User: How does a small protein grip a surface that mixes greasy side chains, charges and exposed backbone? My target is a Peptidase S24/S26A/S26B/S26C domain-containing protein from Paenibacillus, and I have a 94-residue minibinder.

Target: MVRNELAVIIAKVIENRGSIDVTCYGDAMFPLLRDGNVTTFVRVREEELQIGDVCLFETNEGHLLLYRMIDIDDEQQPAMYTFRGDTCDIPQQPVTFSHIIGKLKAVHRDGKVLYVNHWRSRLLEAAVLQIPFWSKFSRWMANRRYDRASAI

Starting binder: MLLPDDNYKKIQISDNFVLYVLDYKDEDPSIEETALAYQKGKKDEKLSDEYKKIIKDKLGADEIKIEPVPLEDGTIWAIKYKRKKGFTKENIDN

Computed backbone of the complex, before any changes:
Amino acid sequence: MVRNELAVIIAKVIENRGSIDVTCYGDAMFPLLRDGNVTTFVRVREEELQIGDVCLFETNEGHLLLYRMIDIDDEQQPAMYTFRGDTCDIPQQPVTFSHIIGKLKAVHRDGKVLYVNHWRSRLLEAAVLQIPFWSKFSRWMANRRYDRASAI
Amino acid sequence: MLLPDDNYKKIQISDNFVLYVLDYKDEDPSIEETALAYQKGKKDEKLSDEYKKIIKDKLGADEIKIEPVPLEDGTIWAIKYKRKKGFTKENIDN
């Protein structure tokens, strides 16, 4: 299995500096993450992971994704972690901890910082995890924003 | 997708210097974007003016912000930039 070269580089930056800032694009984590937001990722230890954490990880196919952890299966060894985008219906295939590169700490948007442990972020996390069809609603909202921008 | 899962670009600048463009979709040029470069064997000093010029040309940027991340076997350069209006991913691929 060939490691994604970029994943190795990012992991080295996090090991050396404790964090990395990356500009994000896409709508899979709308509305937490929006186009052009700068995201801060930090090192994560396996024992610190919780359902609801947003992580940068490498899929089994070698893709780098930034999605929310929706399940932890620790009844087998090694433990398996399942991620899904907030606007996505289908989760990614489970991965081991070795595929997890970092955890989202903060989002920088419009000169402001939103920390993921802030109450507003926790409310969104709860909605994503507990409200049925939230992913479909958020996808629909993201598509309307994108379609209007494209039409103009 | 949020990060460059299928859209990042690897640009080999020299035998010991590679540039990774994390997202090269045509987006609002006012957005500050990120790139990463890895320079094998380089100490954690300032990036040479020659490489800065090459990187600016490849990214389509007039100005770049560069921060070193020193490693034992080289240096990672964390780069922030804004693309000039009209610069597209097709330009980066060239």
């Amino acid at each position: 299995m060939v490691r994604n070269e970029l994943a190795v580089i990012i992991a080295k930056v996090i090991e050396n500096r404790g964090s990395i800032d990356v500009t994000c694009y896409g709508d899979a984590m709308f509305p937490l993450l929006r186009d052009g937001n700068v995201t801060t990722f930090v090192r994560v230890r396996e024992e610190e992971l919780q359902i609801g954490d947003v992580c940068l990880f490498e899929t089994n196919e070698g893709h780098l994704l930034l999605y929310r952890m929706i399940d932890i299966d620790d009844e087998q060894q090694p433990a398996m972690y399942t991620f899904r985008g907030d606007t996505c219906d289908i989760p990614q295939q489970p991965v081991t901890f070795s595929h997890i590169i970092g955890k989202l700490k903060a989002v920088h948007r419009d000169g402001k910082v939103l920390y993921v442990n802030h109450w507003r972020s926790r409310l969104l996390e709860a909605a994503v995890l507990q409200i049925p069809f939230w992913s479909k609603f958020s996808r629909w909202m993201a598509n309307r924003r994108y379609d209007r921008a494209s039409a103009i | 997708m949020l990060l460059p899962d299928d859209n990042y670009k690897k640009i080999q600048i020299s035998d010991n210097f590679v540039l990774y463009v994390l997202d090269y979709k045509d987006e609002d040029p006012s957005i500050e974007e990120t790139a990463l470069a890895y320079q094998k064997g380089k100490k954690d000093e300032k990036l040479s003016d020659e490489y800065k010029k090459i990187i600016k040309d490849k990214l389509g940027a007039d100005e770049i912000k560069i921060e070193p991340v020193p490693l034992e076997d080289g240096t990672i350069w964390a780069i922030k930039y804004k693309r000039k209006k009209g610069f597209t991913k097709e330009n980066i691929d060239n």

Model: It has to cover nonpolar surface snugly while finding partners for the polar groups it shields from water. Every structure and binding effect I describe is computed rather than measured.

User: Is the T34Y+L71Q variant predicted to be a stronger binder than the start?

Model: No, far weaker. The binder's strand residue Thr34 rests against target Val22, and its loop residue Leu71 against target Lys12. The variant has no reliable bound structure, so contacts cannot explain the drop. A bulky ring at 34 or a polar amide at 71 could be responsible.

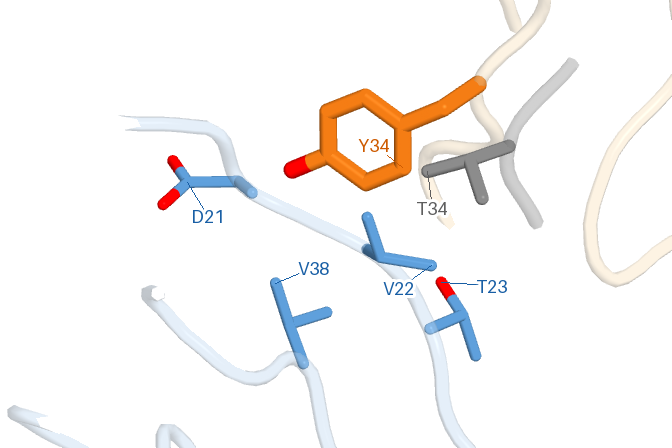
T34Y near target Asp21, Val22, Thr23 and Val38, with the old side chain gray, the new one orange and target residues blue. Here and below, any dashes link polar atoms that lie close in one sampled model; some don't hold up in repeat predictions, and the text doesn't count them.

User: Should L36S+K80R bind worse than the start?

Model: Yes, far worse in the prediction. From the binder's strands, Leu36 covers target Ile9 and Ile20, and Lys80 forms a salt bridge with target Asp21. The variant cannot be placed with confidence. Arginine keeps the charge while serine gives up nonpolar bulk, so I suspect L36S, though neither mutation is tested alone.

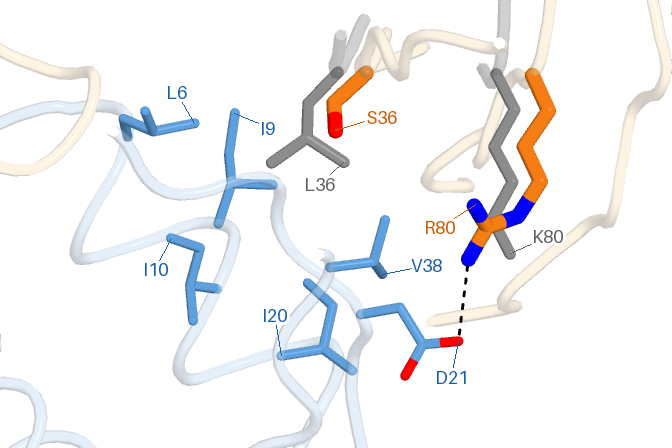
L36S+K80R with target residues including Ile9, Ile20 and Asp21.

User: What's E33L+P70I likely to do to binding?

Model: Likely nothing, so the start stays. Binder Glu33 lies against target Tyr25 and hydrogen-bonds to it, whereas Leu33 only grazes target Thr23. Binder position 70 loses its backbone hydrogen bond to target Asn16. However, binder Glu27 no longer sits near the like charge of target Asp35, which may offset those losses.

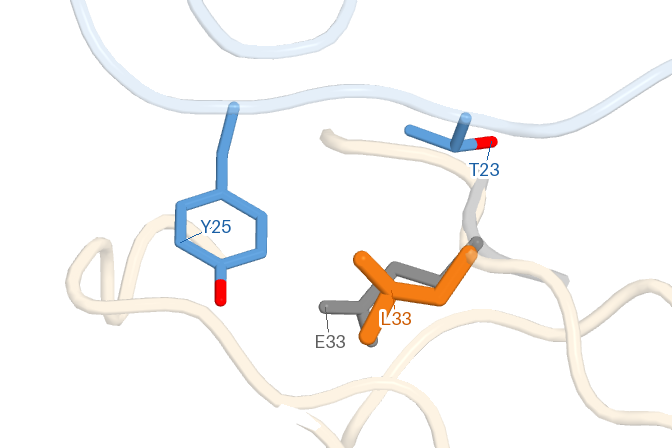
E33L beside target Thr23 and Tyr25.

User: Would L3S+D5L be a gain or a loss for binding?

Model: A predicted gain, making this the best design so far. Leu3 and Asp5, in the binder's N-terminal loop, hardly reach the target. Now Ser3 hydrogen-bonds to the backbone of target Leu64, and binder Leu5 nestles against target Val22, Leu56 and Leu64. Leucine plausibly suits that greasy strand surface better than a carboxylate, although the credit belongs to the pair.

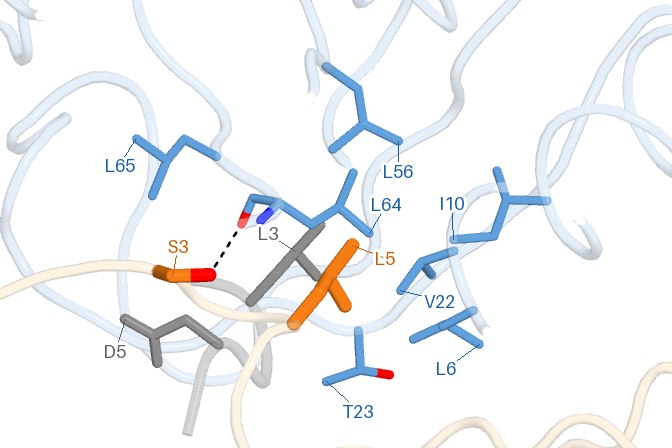
L3S+D5L near target Val22, Leu56 and Leu64, with the old binder laid onto the new pose.

User: Does adding P4A+A78V leave affinity intact?

Model: Predicted affinity actually increases, and both mutations carry forward. Binder Pro4 lies against target Cys24 and Tyr25; Ala4 instead meets target Leu65 and Leu66 and pairs its backbone with Leu64, perhaps helped by the amide hydrogen that proline lacks. On a binder strand, Val78 reaches the target's helical Val13, where Ala78 has no lasting contact. These gains apparently outweigh losing the salt bridge from binder Lys80 to target Asp21.

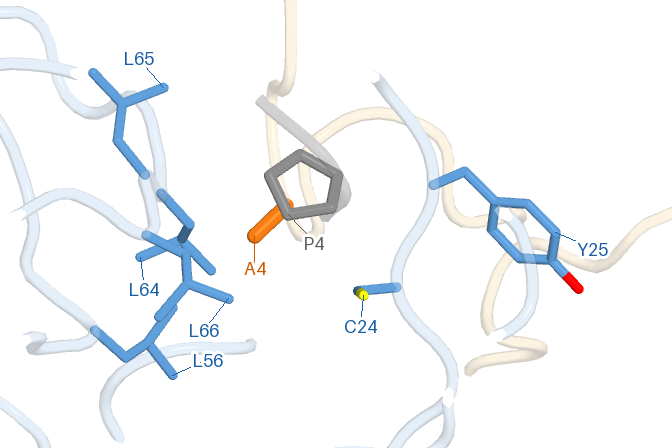
P4A among target Cys24, Tyr25, Leu64, Leu65 and Leu66.

User: Is Y8R+E33Y a stronger binder than the best design so far?

Model: No, it is predicted to be weaker. The binder's loop residue Tyr8 leans on target Leu6, while Arg8 finds no stable partner. Binder position 33 only skims the target here with either side chain, and binder Leu2 loses target Tyr25. Reduced nonpolar contact may explain the decline.

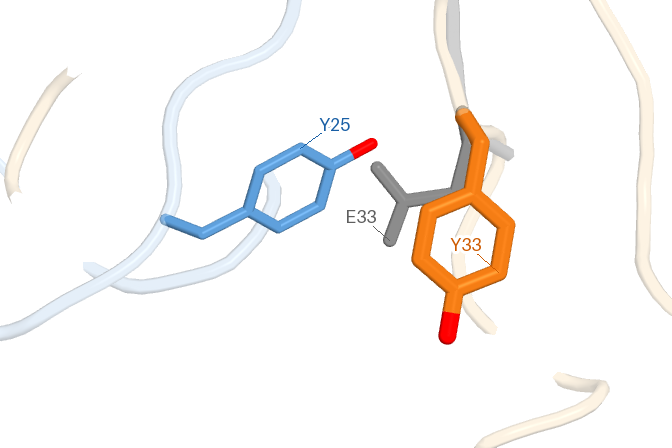
E33Y beside target Tyr25, with the old binder laid onto the new pose.

User: We are deciding which designs to keep, so should Y20F+E72D bind worse than the best design so far?

Model: No, it should bind about the same, and it is not kept. On a binder strand, Phe20 loses Tyr20's hydrogen bond to target Glu5 but still covers target Glu5, Leu6 and Ile9. Binder position 72 stays out of the interface. The ring may matter more than the hydroxyl, though contacts also shift elsewhere.

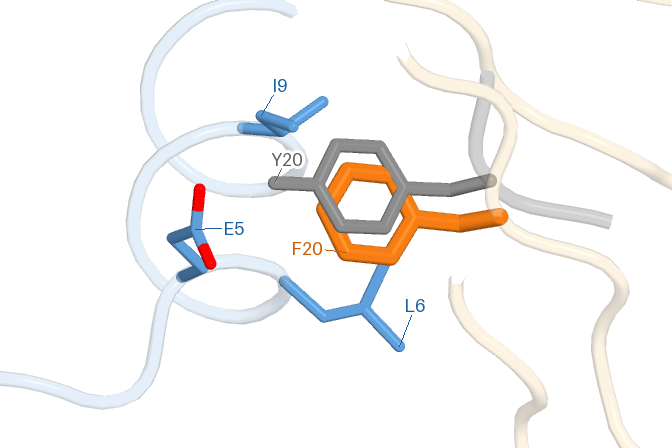
Y20F against target Glu5, Leu6 and Ile9.

User: What's L2M+S3L likely to do to binding?

Model: Likely enhance it, and this becomes the best design so far. Binder Met2 only brushes the surface that Leu2 covers, losing a backbone hydrogen bond to target Tyr67. But where binder Ser3 makes glancing contact, Leu3 settles among target Cys24, Tyr25, Gly26, Met29, Leu33 and Leu66, pairing backbones with Leu66. The same leucine hardly touches the target in the starting design, so its fit probably depends on the altered loop around it.

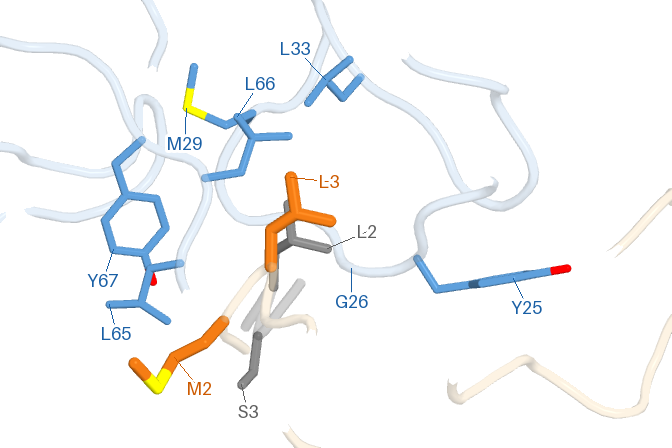
L2M+S3L with target Tyr25, Met29, Leu33, Leu66 and Tyr67.

User: Would Y38P+E67K be a gain or a loss?

Model: A large predicted loss. Binder Tyr38 contacts target Ile9, and binder Glu67 forms a salt bridge with target Arg17. No trustworthy pose emerges for the variant, so I can only infer causes: proline may disrupt its strand, and lysine would put a positive charge near the arginine.

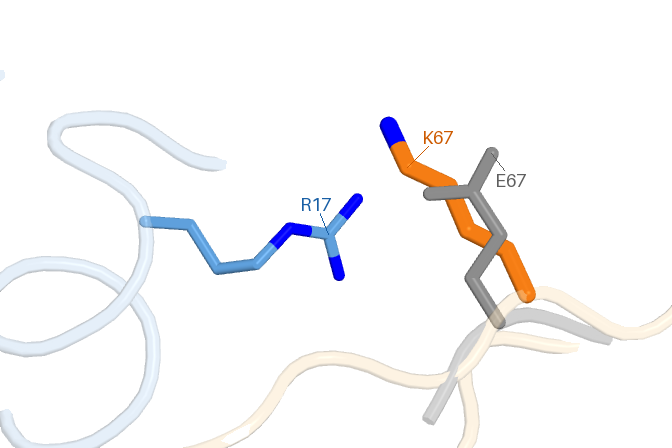
E67K beside target Arg17, with the variant laid onto the earlier design's pose.

User: Does A4S+E33L leave affinity intact?

Model: No, predicted affinity drops. Binder position 4 now makes only light contact as either alanine or serine. Leu33 gives up Glu33's hydrogen bond and close fit with target Tyr25, while binder Thr34 loses its hold on target Val22 and Thr23. Since E33L also appears in a neutral pair, its cost may depend on context, or Ser4 may contribute.

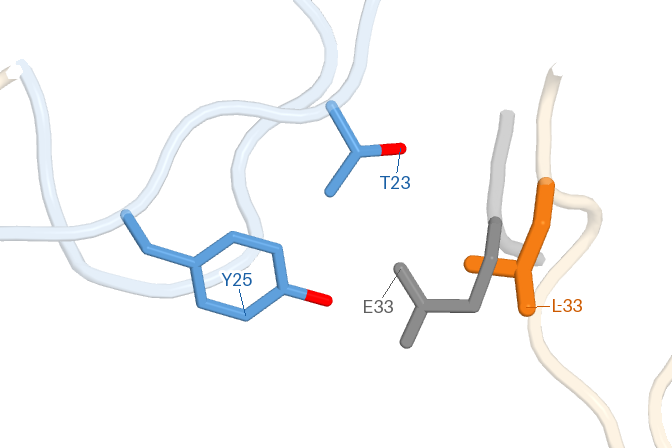
E33L near target Thr23 and Tyr25.

User: Is L3I+E33L a stronger binder than the best design so far?

Model: No, it is predicted to be far weaker. Binder Ile3 rests only against target Leu65, abandoning Leu3's pocket and its backbone bond to target Leu66. Isoleucine branches closer to the backbone, which may spoil the fit despite similar greasiness. Binder Leu33 again loses target Tyr25, so the blame may be shared.

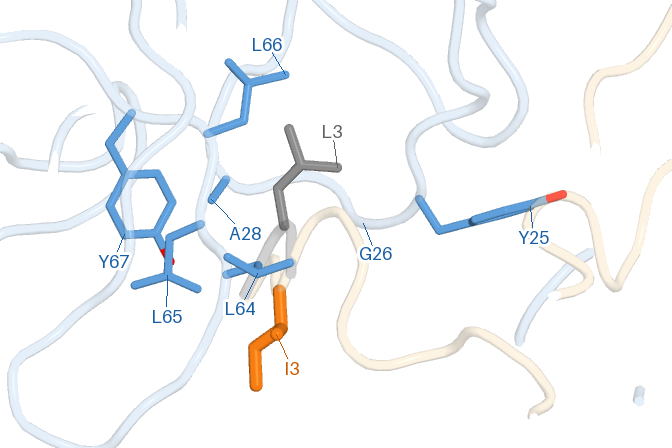
L3I among target Tyr25, Gly26, Leu65 and Leu66.

User: Should Y8V+I31Q bind worse than the best design so far?

Model: Yes, it is expected to bind far worse. In the binder's loops, Val8 still contacts target Leu6, and position 31 shifts from target Gly36 to Val38. Elsewhere, binder Asp6 loses its hydrogen bond to target His63, and binder Glu33 no longer lies against target Tyr25. The local contacts alone do not explain so large a drop.

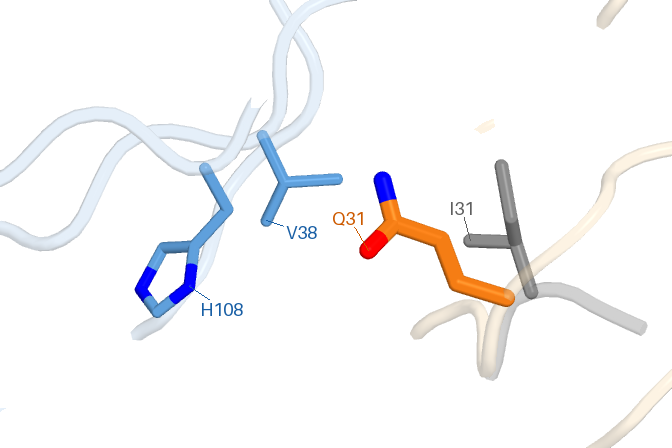
I31Q near target Val38 and His108, with the old binder laid onto the new pose.

User: What's L5R+K25L likely to do to binding?

Model: Likely diminish it greatly. Binder Arg5 merely grazes target His63 and Leu64, giving up Leu5's nonpolar contacts and backbone pairing, and neighboring binder Leu3 and Asp6 lose contacts too. In another binder loop, Leu25 loses Lys25's salt bridge to target Asp35. Both swaps look mismatched: a charge at a greasy patch, and a hydrocarbon near an acid.

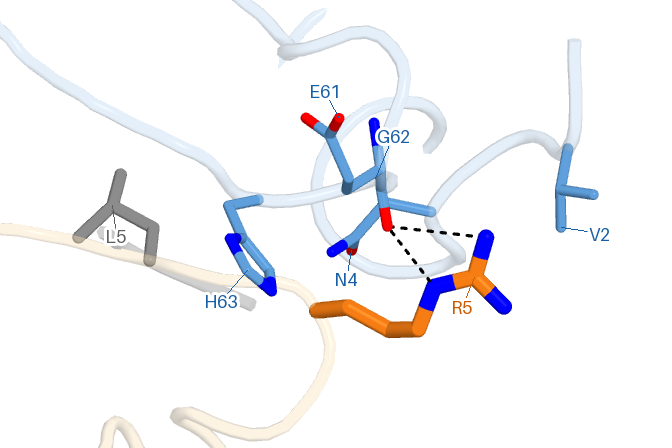
L5R near target Glu61, Gly62 and His63, with the old binder laid onto the new pose.

User: Would Y8R+V78N be a gain or a loss?

Model: A large computed loss. Binder Arg8 keeps contact with target Leu6 this time, but binder Asn78 leaves target Val13 and only skims Ile20 and Asp21. A polar amide probably suits that nonpolar helix face poorly. Both designs containing Y8R fare worse, however, so arginine may also cost something.

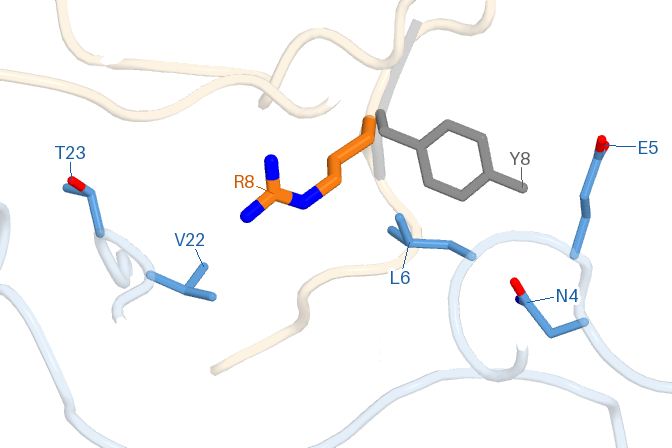
Y8R with target Asn4, Glu5 and Leu6.

User: Does E33P+D62V leave affinity intact?

Model: No, modelled affinity drops. Binder Pro33 loses Glu33's interactions with target Tyr25, and binder Thr34 slips off target Val22, perhaps because proline distorts their strand. The binder's loop position 62 has no persistent target contact either way, though an indirect effect is possible.

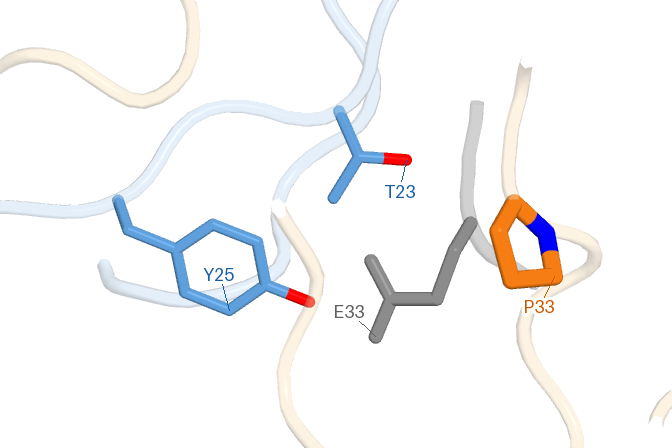
E33P beside target Thr23 and Tyr25.

User: Which design comes out best overall?

Model: The one carrying L2M+P4A+D5L+A78V, with position 3 back at its starting leucine. It is predicted to bind far better than the start, with a confidently modelled interface.

Final binder: MMLALDNYKKIQISDNFVLYVLDYKDEDPSIEETALAYQKGKKDEKLSDEYKKIIKDKLGADEIKIEPVPLEDGTIWVIKYKRKKGFTKENIDN

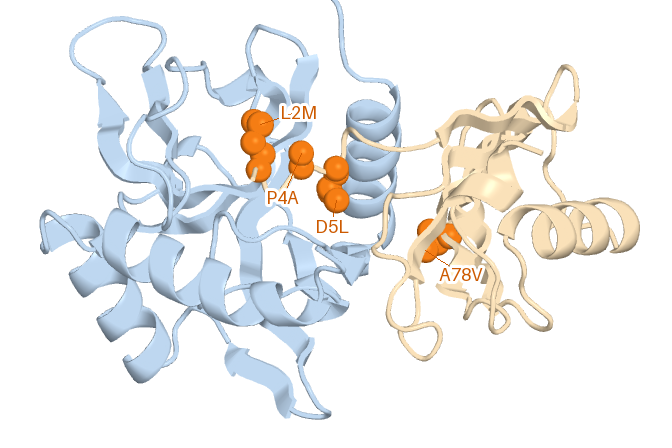
The whole final complex, with the target pale blue, the binder pale orange and side chains that differ from the start as orange spheres.

User: What does this target want from a binder?

Model: The predictions favor an N-terminal loop that combines nonpolar fit with backbone pairing. Binder Leu3 fills the pocket around target Met29, Leu33 and Leu66, binder Leu5 covers target Val22, Leu56 and Leu64, and both hydrogen-bond to the target's strand backbone.

They also favor nonpolar or aromatic cover along the target's helix: binder Tyr8 and a ring at 20 against target Leu6, binder Leu36 and Tyr38 against target Ile9, and binder Val69, Ile76 and Val78 against target Val13. Polar pairs complete the interface, with binder Asp6, Lys25, Glu33, Thr34 and Glu67 meeting target His63, Asp35, Tyr25, Thr23 and Arg17, respectively.

They disfavor isoleucine at binder position 3, charge at 5, arginine or valine at 8, polar side chains at 31, 36, 71 or 78, a bulky ring at 34, proline at 33 or 38, and removing the complementary charges at 25 and 67. Because the mutations come in pairs, each single-position preference remains an inference.